The target was a helix-turn-helix DNA binding domain protein from Caudoviricetes.

Target sequence: MATAQHDLIEAKLPSGVTLRAFVAQRRRRGAGWRSIANELNDATGVYTSHTTLRRWFGSSEPKAVTDMNRAVSA

Starting antibody Fv, numbered sequentially along each chain (H: heavy, L: light; target residues have no prefix): VH: QVKLVESGGGVVQPGRSLRLSCEASGFTIDADLMHWVRQAPGKGLEWVAVILGKKDKKYYADSVKGRFTISRDNSKNTVFMQMDSLRAEDTAVYYCHRLYYGGGYYADYWGQGTLVTVSS VL: DIQMTQSPSTLSASVGDRVTITCRASQFIGNSVAWYQQKPGKAPKLLIYKASNLHSGVPSRFSGSGSETHFTLTISSLQPDDVATYYCQEINSVSWTFGQGTKVEIK

Structure prediction before any mutation:
């Protein structure tokens, strides 16, 4: 699911940091999608909505991660 | 200090080609975004192309797609723009531009510009 | 692509006047807006980044505000050195679209 927006955000992350890794690391620690969107904006200067991030990465998460994060964000 | 210097502009007939160069100093281009921005005489700024970091992904304005190619040579710390099938509406000053954002800090660098004139 | 609609196209004011320039984005872009000043024969110069942050070395009479789709650049007290053309730019897409520009003149 690489788009021009995805490529721009990833290019503005520190060298060696992929957008997927940035998101996955924070999701494993229980961060919500809005929190990650805000951190990403602060890190890159590029706005991405939490619904866009969830659309890009939410369907590929392991079920264990998804269940843990649903309980935290409820 | 960061410095960008464009070269390769000139006067050419429609349908001909030119190659612009942007030599960078004070930073390494292989990890950074580099843009070309143009300005027709008496007109506003128009974004033309970008090359993204180490992955060399490239994006173009619709007005130049298929005719212009951005590239880089890391050994020369230089970004290029090959401009083929030039048209009168491509007449502009072409700027090399770097807008860095990191750690809440922005840095803005522009070259002096190189003039491209396309006329018959 | 994101369109940036800037107004007015030309603005004439007296020294000391408060000047406001607006820019509207065609979609939500958060605070991903930069403002530039350009004088004739020169490359543009960054004034404001992330909608409201003053770039280093820019006089404090310049300020920016807004978010989402509506952004403003304000000069609190216009000075002769501020005669220039001003541009907003979205930095939220790969195209980095500029507004059409606002030429500021002294009456």
């Amino acid at each position: 699911m690489a788009t021009a927006q995805h490529d721009l955000i990833e290019a503005k992350l520190p060298s060696g940091v992929t957008l997927r890794a940035f998101v996955a690391q924070r999701r494993r620690r229980g961060a919500g999608w809005r929190s990650i969107a805000n951190e990403l904006n602060d890190a890159t200067g590029v706005y991405t909505s939490h619904t866009t991030l969830r659309r890009w990465f939410g369907s590929s998460e392991p079920k264990a991660v998804t269940d843990m994060n649903r309980a935290v964000s409820a | 200090q960061v410095k960008l210097v464009e070269s390769g502009g000139g006067v050419v007939q429609p349908g001909r080609s030119l190659r612009l160069s942007c030599e960078a100093s004070g930073f390494t281009i292989d990890a950074d975004l580099m843009h070309w921005v143009r300005q027709a005489p008496g007109k506003g700024l128009e974004w033309v192309a970008v090359i993204l970091g180490k992955k060399d992904k490239k994006y173009y304005a619709d007005s130049v797609k298929g005719r212009f190619t951005i590239s880089r040579d890391n050994s020369k710390n230089t970004v290029f723009m090959q401009m083929d099938s030039l048209r009168a509406e491509d007449t502009a000053v072409y700027y090399c531009h770097r807008l860095y954002y990191g750690g809440g800090y922005y840095a803005d660098y522009w070259g002096q510009g190189t003039l491209v004139t396309v006329s018959s | 692509d994101i369109q940036m609609t800037q107004s007015p196209s030309t603005l004439s004011a007296s020294v000391g006047d408060r000047v406001t320039i607006t820019c509207r984005a065609s979609q939500f872009i958060g605070n991903s807006v930069a403002w530039y000043q350009q004088k004739p024969g020169k490359a543009p110069k960054l004034l404001i980044y992330k909608a409201s942050n003053l770039h280093s070395g820019v006089p404090s009479r310049f300020s920016g505000s807004g978010s989402e789709t509506h952004f403003t650049l304000t000069i609190s007290s216009l000075q002769p050195d501020d005669v220039a053309t001003y541009y907003c730019q979205e930095i939220n897409s790969v195209s980095w679209t500029f507004g059409q520009g606002t030429k500021v003149e002294i009456k």

Every structure and binding effect described here was predicted by computation rather than measured.

## Trial 1

H:L99N left predicted binding essentially unchanged from the reference, the best design so far, which at this point was the starting Fv. Leucine and asparagine alike only grazed K12 from CDR-H3, which may explain the indifference to polarity. The change was not kept.

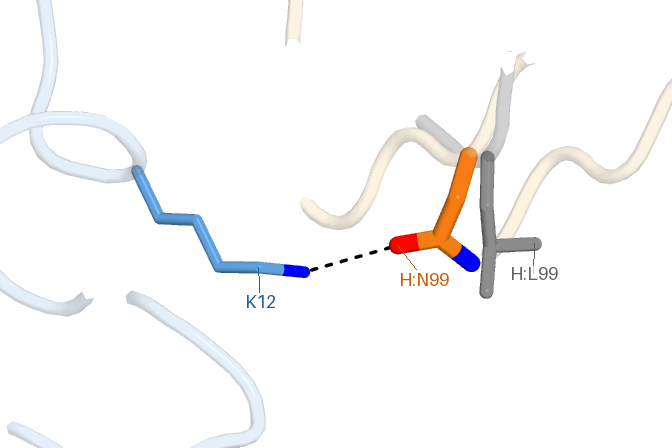
H:L99N beside K12, with the old side chain gray, the new one orange and target residues blue. Here and below, any dashes link polar atoms that lie close in one sampled model; the discussion ignores those that don't recur across predictions.

## Trial 2

L:S93N was predicted to be tolerated, without benefit, and was set aside. This CDR-L3 serine had brushed Q5 and L8. The longer asparagine also approached A4, but its amide found no hydrogen-bond partner on the target.

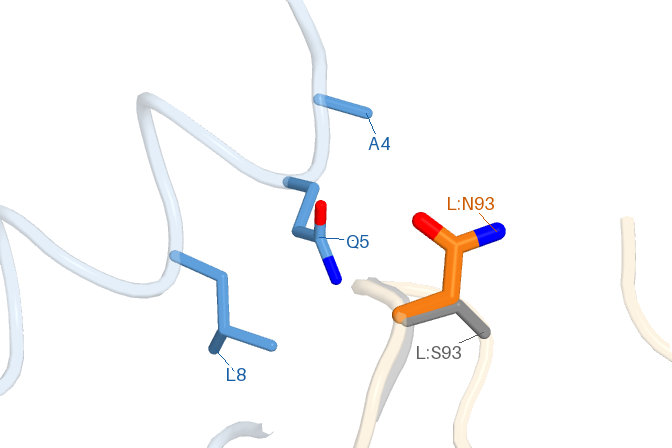
L:S93N with A4, Q5 and L8.

## Trial 3

H:L33R/L:N31D was predicted to impair binding and was dropped. In CDR-H1, H:L33 had rested against A11 and K12, while L:N31 in CDR-L1 lay loosely near N41. The variant could not be placed reliably on the target. An arginine beside positively charged K12 was a plausible problem, but neither change was tested alone.

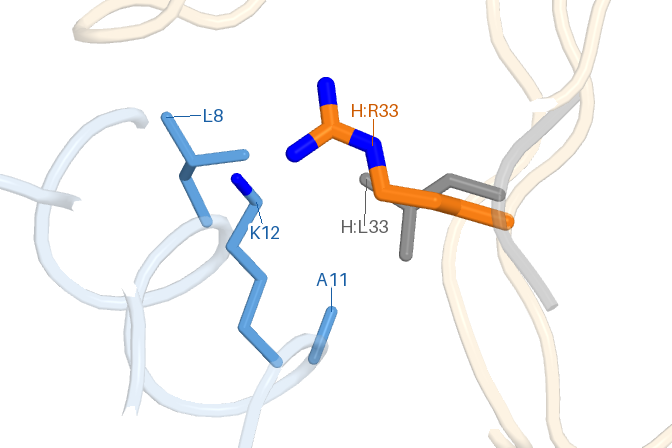
H:L33R with L8, A11 and K12.

## Trial 4

H:K57H outperformed the reference in silico and replaced it. The CDR-H2 lysine had lain against D7 and formed a salt bridge with it, whereas histidine kept only the packing. The contacts did not explain the gain, though it suggested that this charge pair was dispensable.

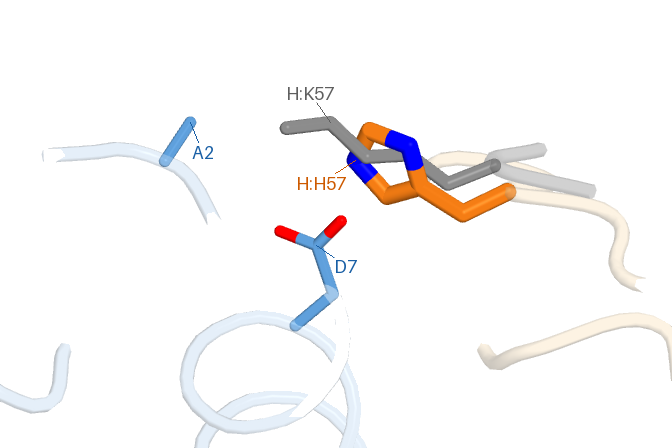
H:K57H with A2 and D7.

## Trial 5

L:G30K/L:I91Y was expected to enhance affinity, and both changes were carried forward. In CDR-L1, glycine had hardly reached Y47. Lysine, with its long hydrocarbon stem and polar tip, lay along N41 and Y47 and hydrogen-bonded to N38.

In CDR-L3, tyrosine turned a glancing contact with G45 and V46 into packing against G45, where the absence of a side chain can let a ring approach closely. L:N31 also gained a hydrogen bond to N41. Either change could have supplied the benefit.

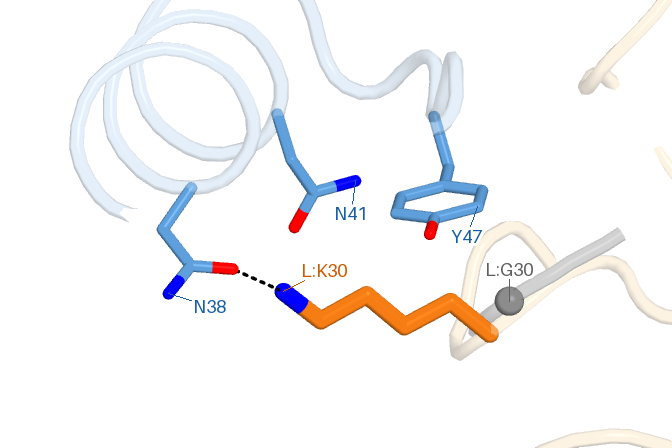
L:G30K with N38, N41 and Y47.

## Trial 6

With H:L33A/H:Y59F/L:N92Y/L:V94I, predicted binding was far weaker, and the reference stayed. No dependable complex emerged, so only the old contacts offered clues.

Alanine shortened the side chain facing A11 and K12, and phenylalanine removed the CDR-H2 hydroxyl available to bond with D7. In CDR-L3, L:N92 had hydrogen-bonded to Q5 and the Y47 backbone, and L:V94 had nestled against A4 and L8. The loss could not be assigned to any one change.

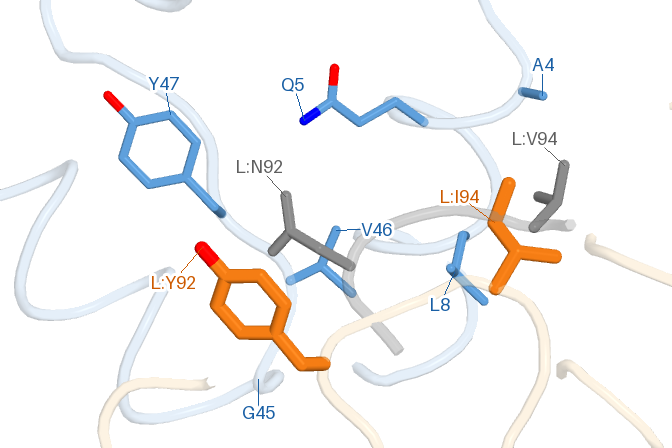
L:N92Y/L:V94I with A4, Q5, L8 and G45 to Y47.

## Trial 7

H:L99N/L:S32N/L:S93T was predicted to improve binding and became the reference. Asparagine at L:32, in CDR-L1, retained serine's hydrogen bond to the G45 backbone, added one to N41 and packed against G45. An amide reaches farther than a hydroxyl and can bridge such polar groups.

H:N99 made no lasting contact, and L:T93 skimmed Q5 and L8 as serine had. L:S32N was therefore the likeliest contributor, although it was never isolated.

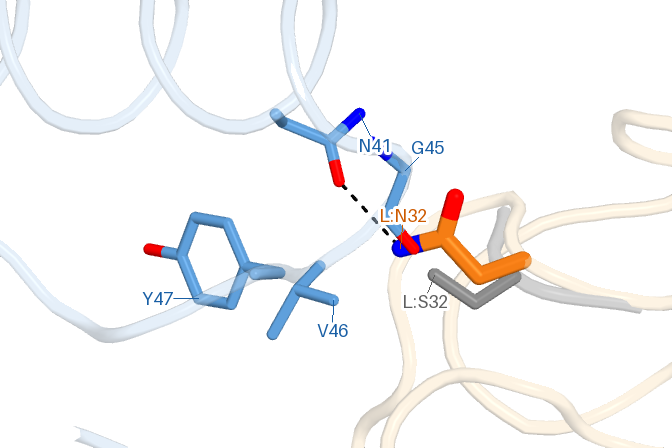
L:S32N with N41, G45, V46 and Y47.

## Trial 8

Predicted binding was stronger with H:Y100R/H:Y101F/L:H55D/L:W96A, and all four were kept. In CDR-H3, arginine hydrogen-bonded to the A11 backbone, where tyrosine had made no stable contact. Phenylalanine gave up the bond from H:Y101 to the D42 backbone and loosened against T44 and G45, but nearby H:G103 gained a main-chain bond to D42.

Neither L:55 in CDR-L2 nor L:96 in CDR-L3 engaged the target before or after, so any effect there was probably indirect.

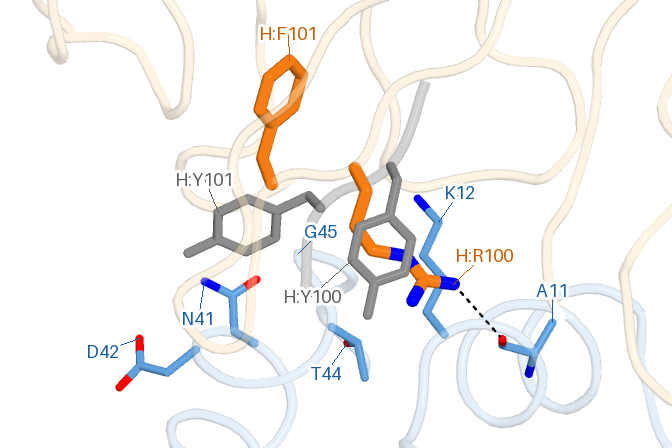
H:Y100R/H:Y101F with A11, K12, N41, D42, T44 and G45.

## Trial 9

H:H57K/H:R100Y/L:N32S/L:Y91I, which restored four starting residues, underperformed in silico and was discarded. The D7 salt bridge returned, and H:Y100 leaned against K12. However, the bonds from H:100 to A11 and from L:32 to N41 vanished, and the packing against G45 loosened. This supported the earlier choices as a group without ranking them.

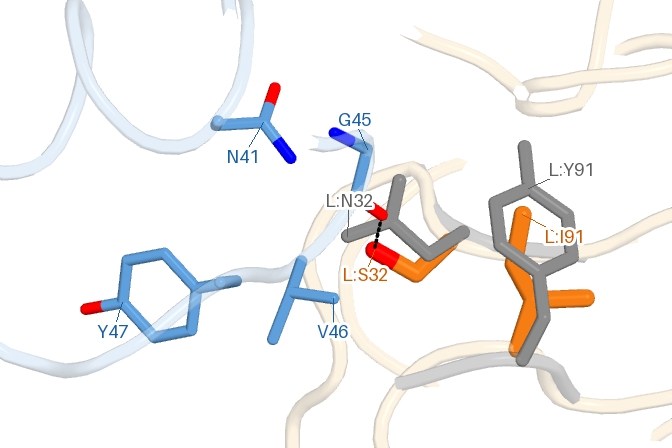
L:N32S/L:Y91I with N41, G45, V46 and Y47.

## Trial 10

H:Y59L was expected to reduce affinity and was not kept. Leucine preserved the CDR-H2 contact with A4 but could not replace tyrosine's hydrogen bond to D7. The salt bridge between H:K55 and E10 also disappeared, and a new bond from H:H57 to D7 did not appear to compensate. The site seemed to need more than hydrophobic bulk.

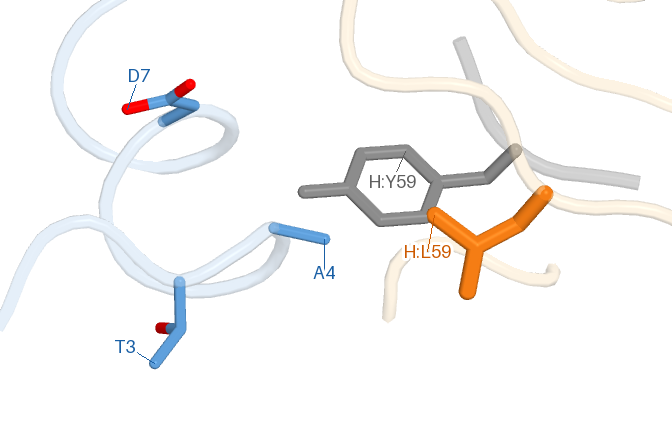
H:Y59L with T3, A4 and D7.

## Trial 11

H:L52I/H:G103S/L:N32D/L:Y91W was predicted to be severely damaging and was rejected. In CDR-H2, leucine had covered D7, L8 and A11, while isoleucine, which branches closer to the backbone, met only D7. H:S103 lost glycine's main-chain bonds to D42 and A43.

L:D32 lacked the amide hydrogen donor and lost the bonds to N41 and G45. L:W91 traded packing against G45 for a bond from its backbone to K12. Both chains lost contacts, leaving no single culprit.

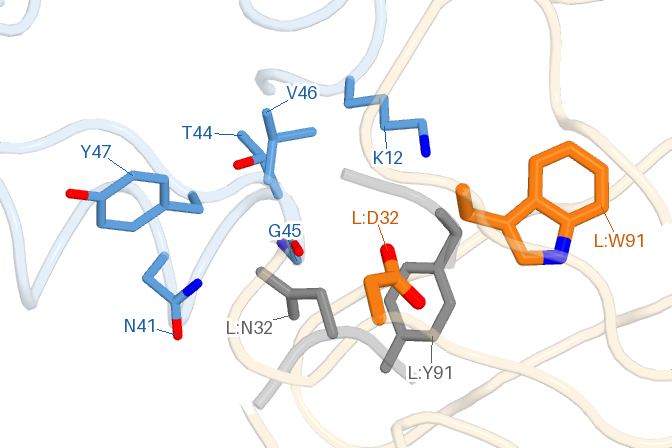
L:N32D/L:Y91W with K12, N41 and T44 to Y47.

## Trial 12

L:N92Y alone made predicted binding much weaker, and the reference stood. Tyrosine kept the main-chain bond to Q5 and still lay against Y47, but lost asparagine's bond to the Y47 backbone and its contact with V46. L:N32 picked up a bond to that backbone, yet L:K30 let go of N38 and N41.

The ring probably disturbed a close-fitting polar network. This change might also have accounted for much of the loss in trial 6.

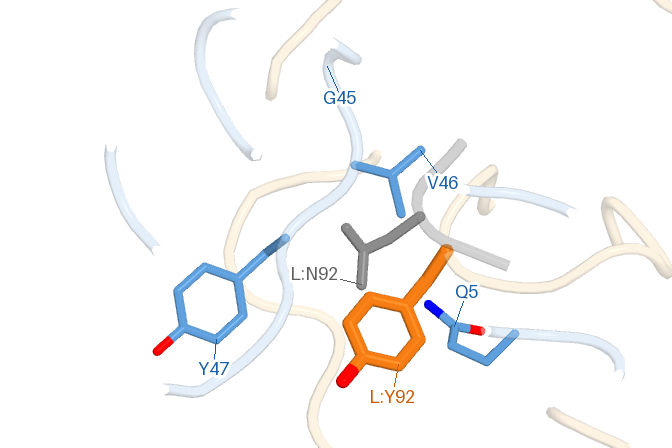
L:N92Y with Q5, G45, V46 and Y47.

## Trial 13

H:G103S/L:K30F/L:N92Q was predicted to impair binding and was dropped. Serine held D42 but released A43. Phenylalanine kept the contact with Y47 while losing N38 and N41, and glutamine preserved the hydrogen bonds of L:N92 but no longer packed against V46. L:N31 and L:N32 also lost their bonds to N41, suggesting that the CDR-L1 contacts depended on one another.

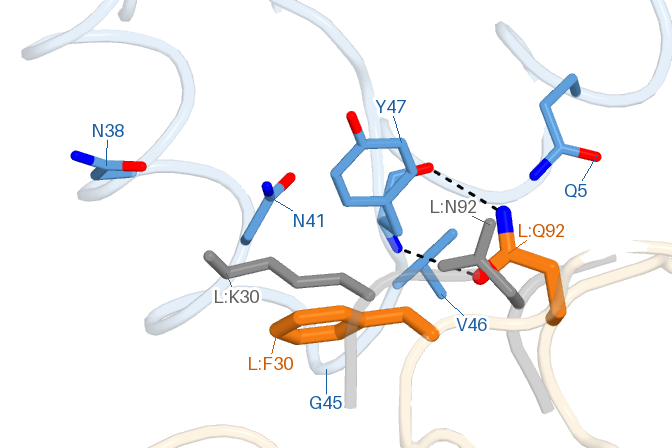
L:K30F/L:N92Q with Q5, N38, N41 and G45 to Y47.

## Trial 14

H:A31Y/H:G102N made no appreciable difference to predicted binding and was not adopted. In CDR-H1, tyrosine grazed A11 just as alanine had. In CDR-H3, asparagine lost glycine's slight contact with D42 through G45. The H:G103 bonds and the E10 salt bridge disappeared, perhaps offset by new bonds from H:H57 to D7 and from H:R100 to the L13 backbone.

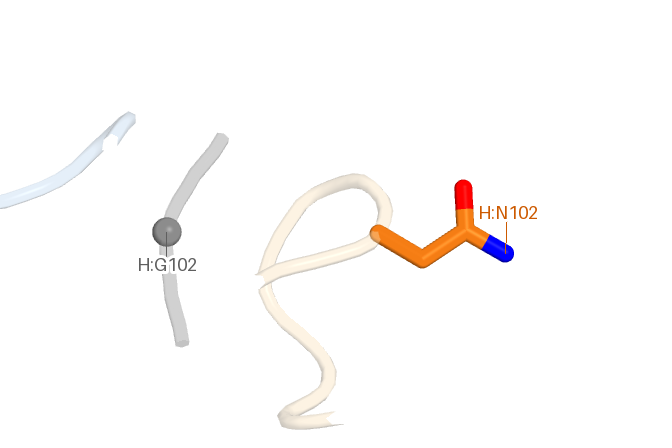
H:G102N, with the old binder laid onto the new pose and no target residue close enough to draw.

## Trial 15

H:A31Y/H:G53F/H:G103F/L:Y91F was predicted to be tolerated but no better, so the reference remained. This time H:Y31 settled against L13 and P14, and H:D32 formed a salt bridge with K12. These gains may have balanced the loss of the H:103 bonds to D42 and A43.

In CDR-H2, H:F53 lost glycine's faint contact with A11. L:F91 still covered G45, suggesting that the ring mattered more there than the hydroxyl.

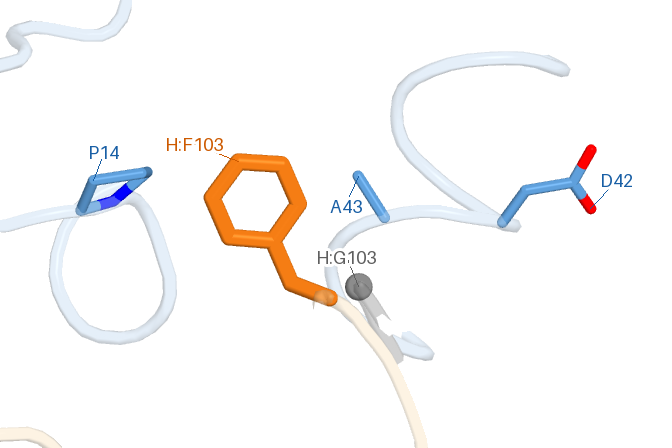
H:G103F with P14, D42 and A43.

## Trial 16

Predicted binding was weaker with H:R100K/L:Y91L/L:N92Y, which was discarded. Lysine kept arginine's bond to the A11 backbone and added contacts with K12 and L13. Leucine, however, only brushed G45 and its surroundings, and L:Y92 again lost V46 and the bond to the Y47 backbone. The drop was smaller than with L:N92Y alone, so the other changes may have partly compensated.

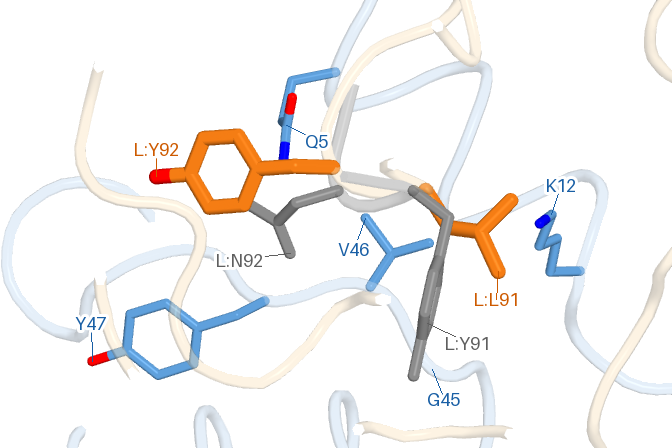
L:Y91L/L:N92Y with Q5, K12 and G45 to Y47.

## Trial 17

H:G103D/L:F28W/L:N92D underperformed in silico and was not kept. H:D103 lost the bond to A43 and brought a negative charge close to D42, a likely source of repulsion. In CDR-L1, tryptophan rested against Y47 as phenylalanine had. L:D92 retained the hydrogen bonds but, like glutamine and tyrosine, lost the packing against V46.

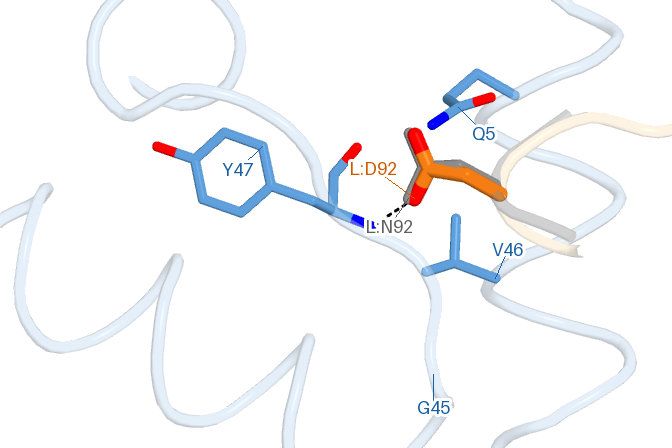
L:N92D with Q5, G45, V46 and Y47.

## What the predictions favored

The best design came from trial 8. It carried H:K57H/H:L99N/H:Y100R/H:Y101F and L:G30K/L:S32N/L:H55D/L:I91Y/L:S93T/L:W96A, had a confidently modelled interface, and was predicted to bind far more strongly than the starting Fv.

Final sequence: VH: QVKLVESGGGVVQPGRSLRLSCEASGFTIDADLMHWVRQAPGKGLEWVAVILGKKDHKYYADSVKGRFTISRDNSKNTVFMQMDSLRAEDTAVYYCHRNRFGGGYYADYWGQGTLVTVSS VL: DIQMTQSPSTLSASVGDRVTITCRASQFIKNNVAWYQQKPGKAPKLLIYKASNLDSGVPSRFSGSGSETHFTLTISSLQPDDVATYYCQEYNTVSATFGQGTKVEIK

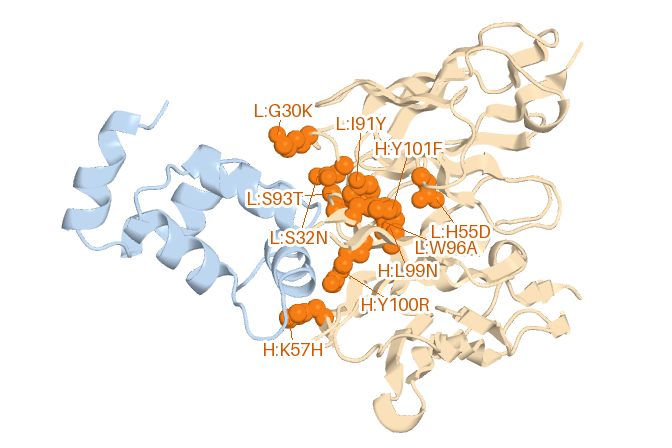
The final complex, with the target pale blue, the binder pale orange and side chains that differ from the start as orange spheres.

Along the target helix from A4 to K12, the predictions favored leucines at H:33 and H:52, valine at L:94, and hydrogen-bond donors at H:59 and H:100. Tyrosine at H:59 and histidine rather than lysine at H:57 were supported by single changes. Most other preferences were inferred from combinations.

Around N38, N41 and the G45 to Y47 loop, they favored a long donor such as lysine at L:30, asparagines at L:31, L:32 and L:92, and tyrosine or phenylalanine at L:91. Glycine at H:103 allowed main-chain bonds to D42 and A43, although their loss could be tolerated.

The predictions argued most clearly against tyrosine at L:92 and leucine at H:59. More tentatively, they disfavored removing hydrogen-bond donors from CDR-L1 and placing like charges beside K12 or D42.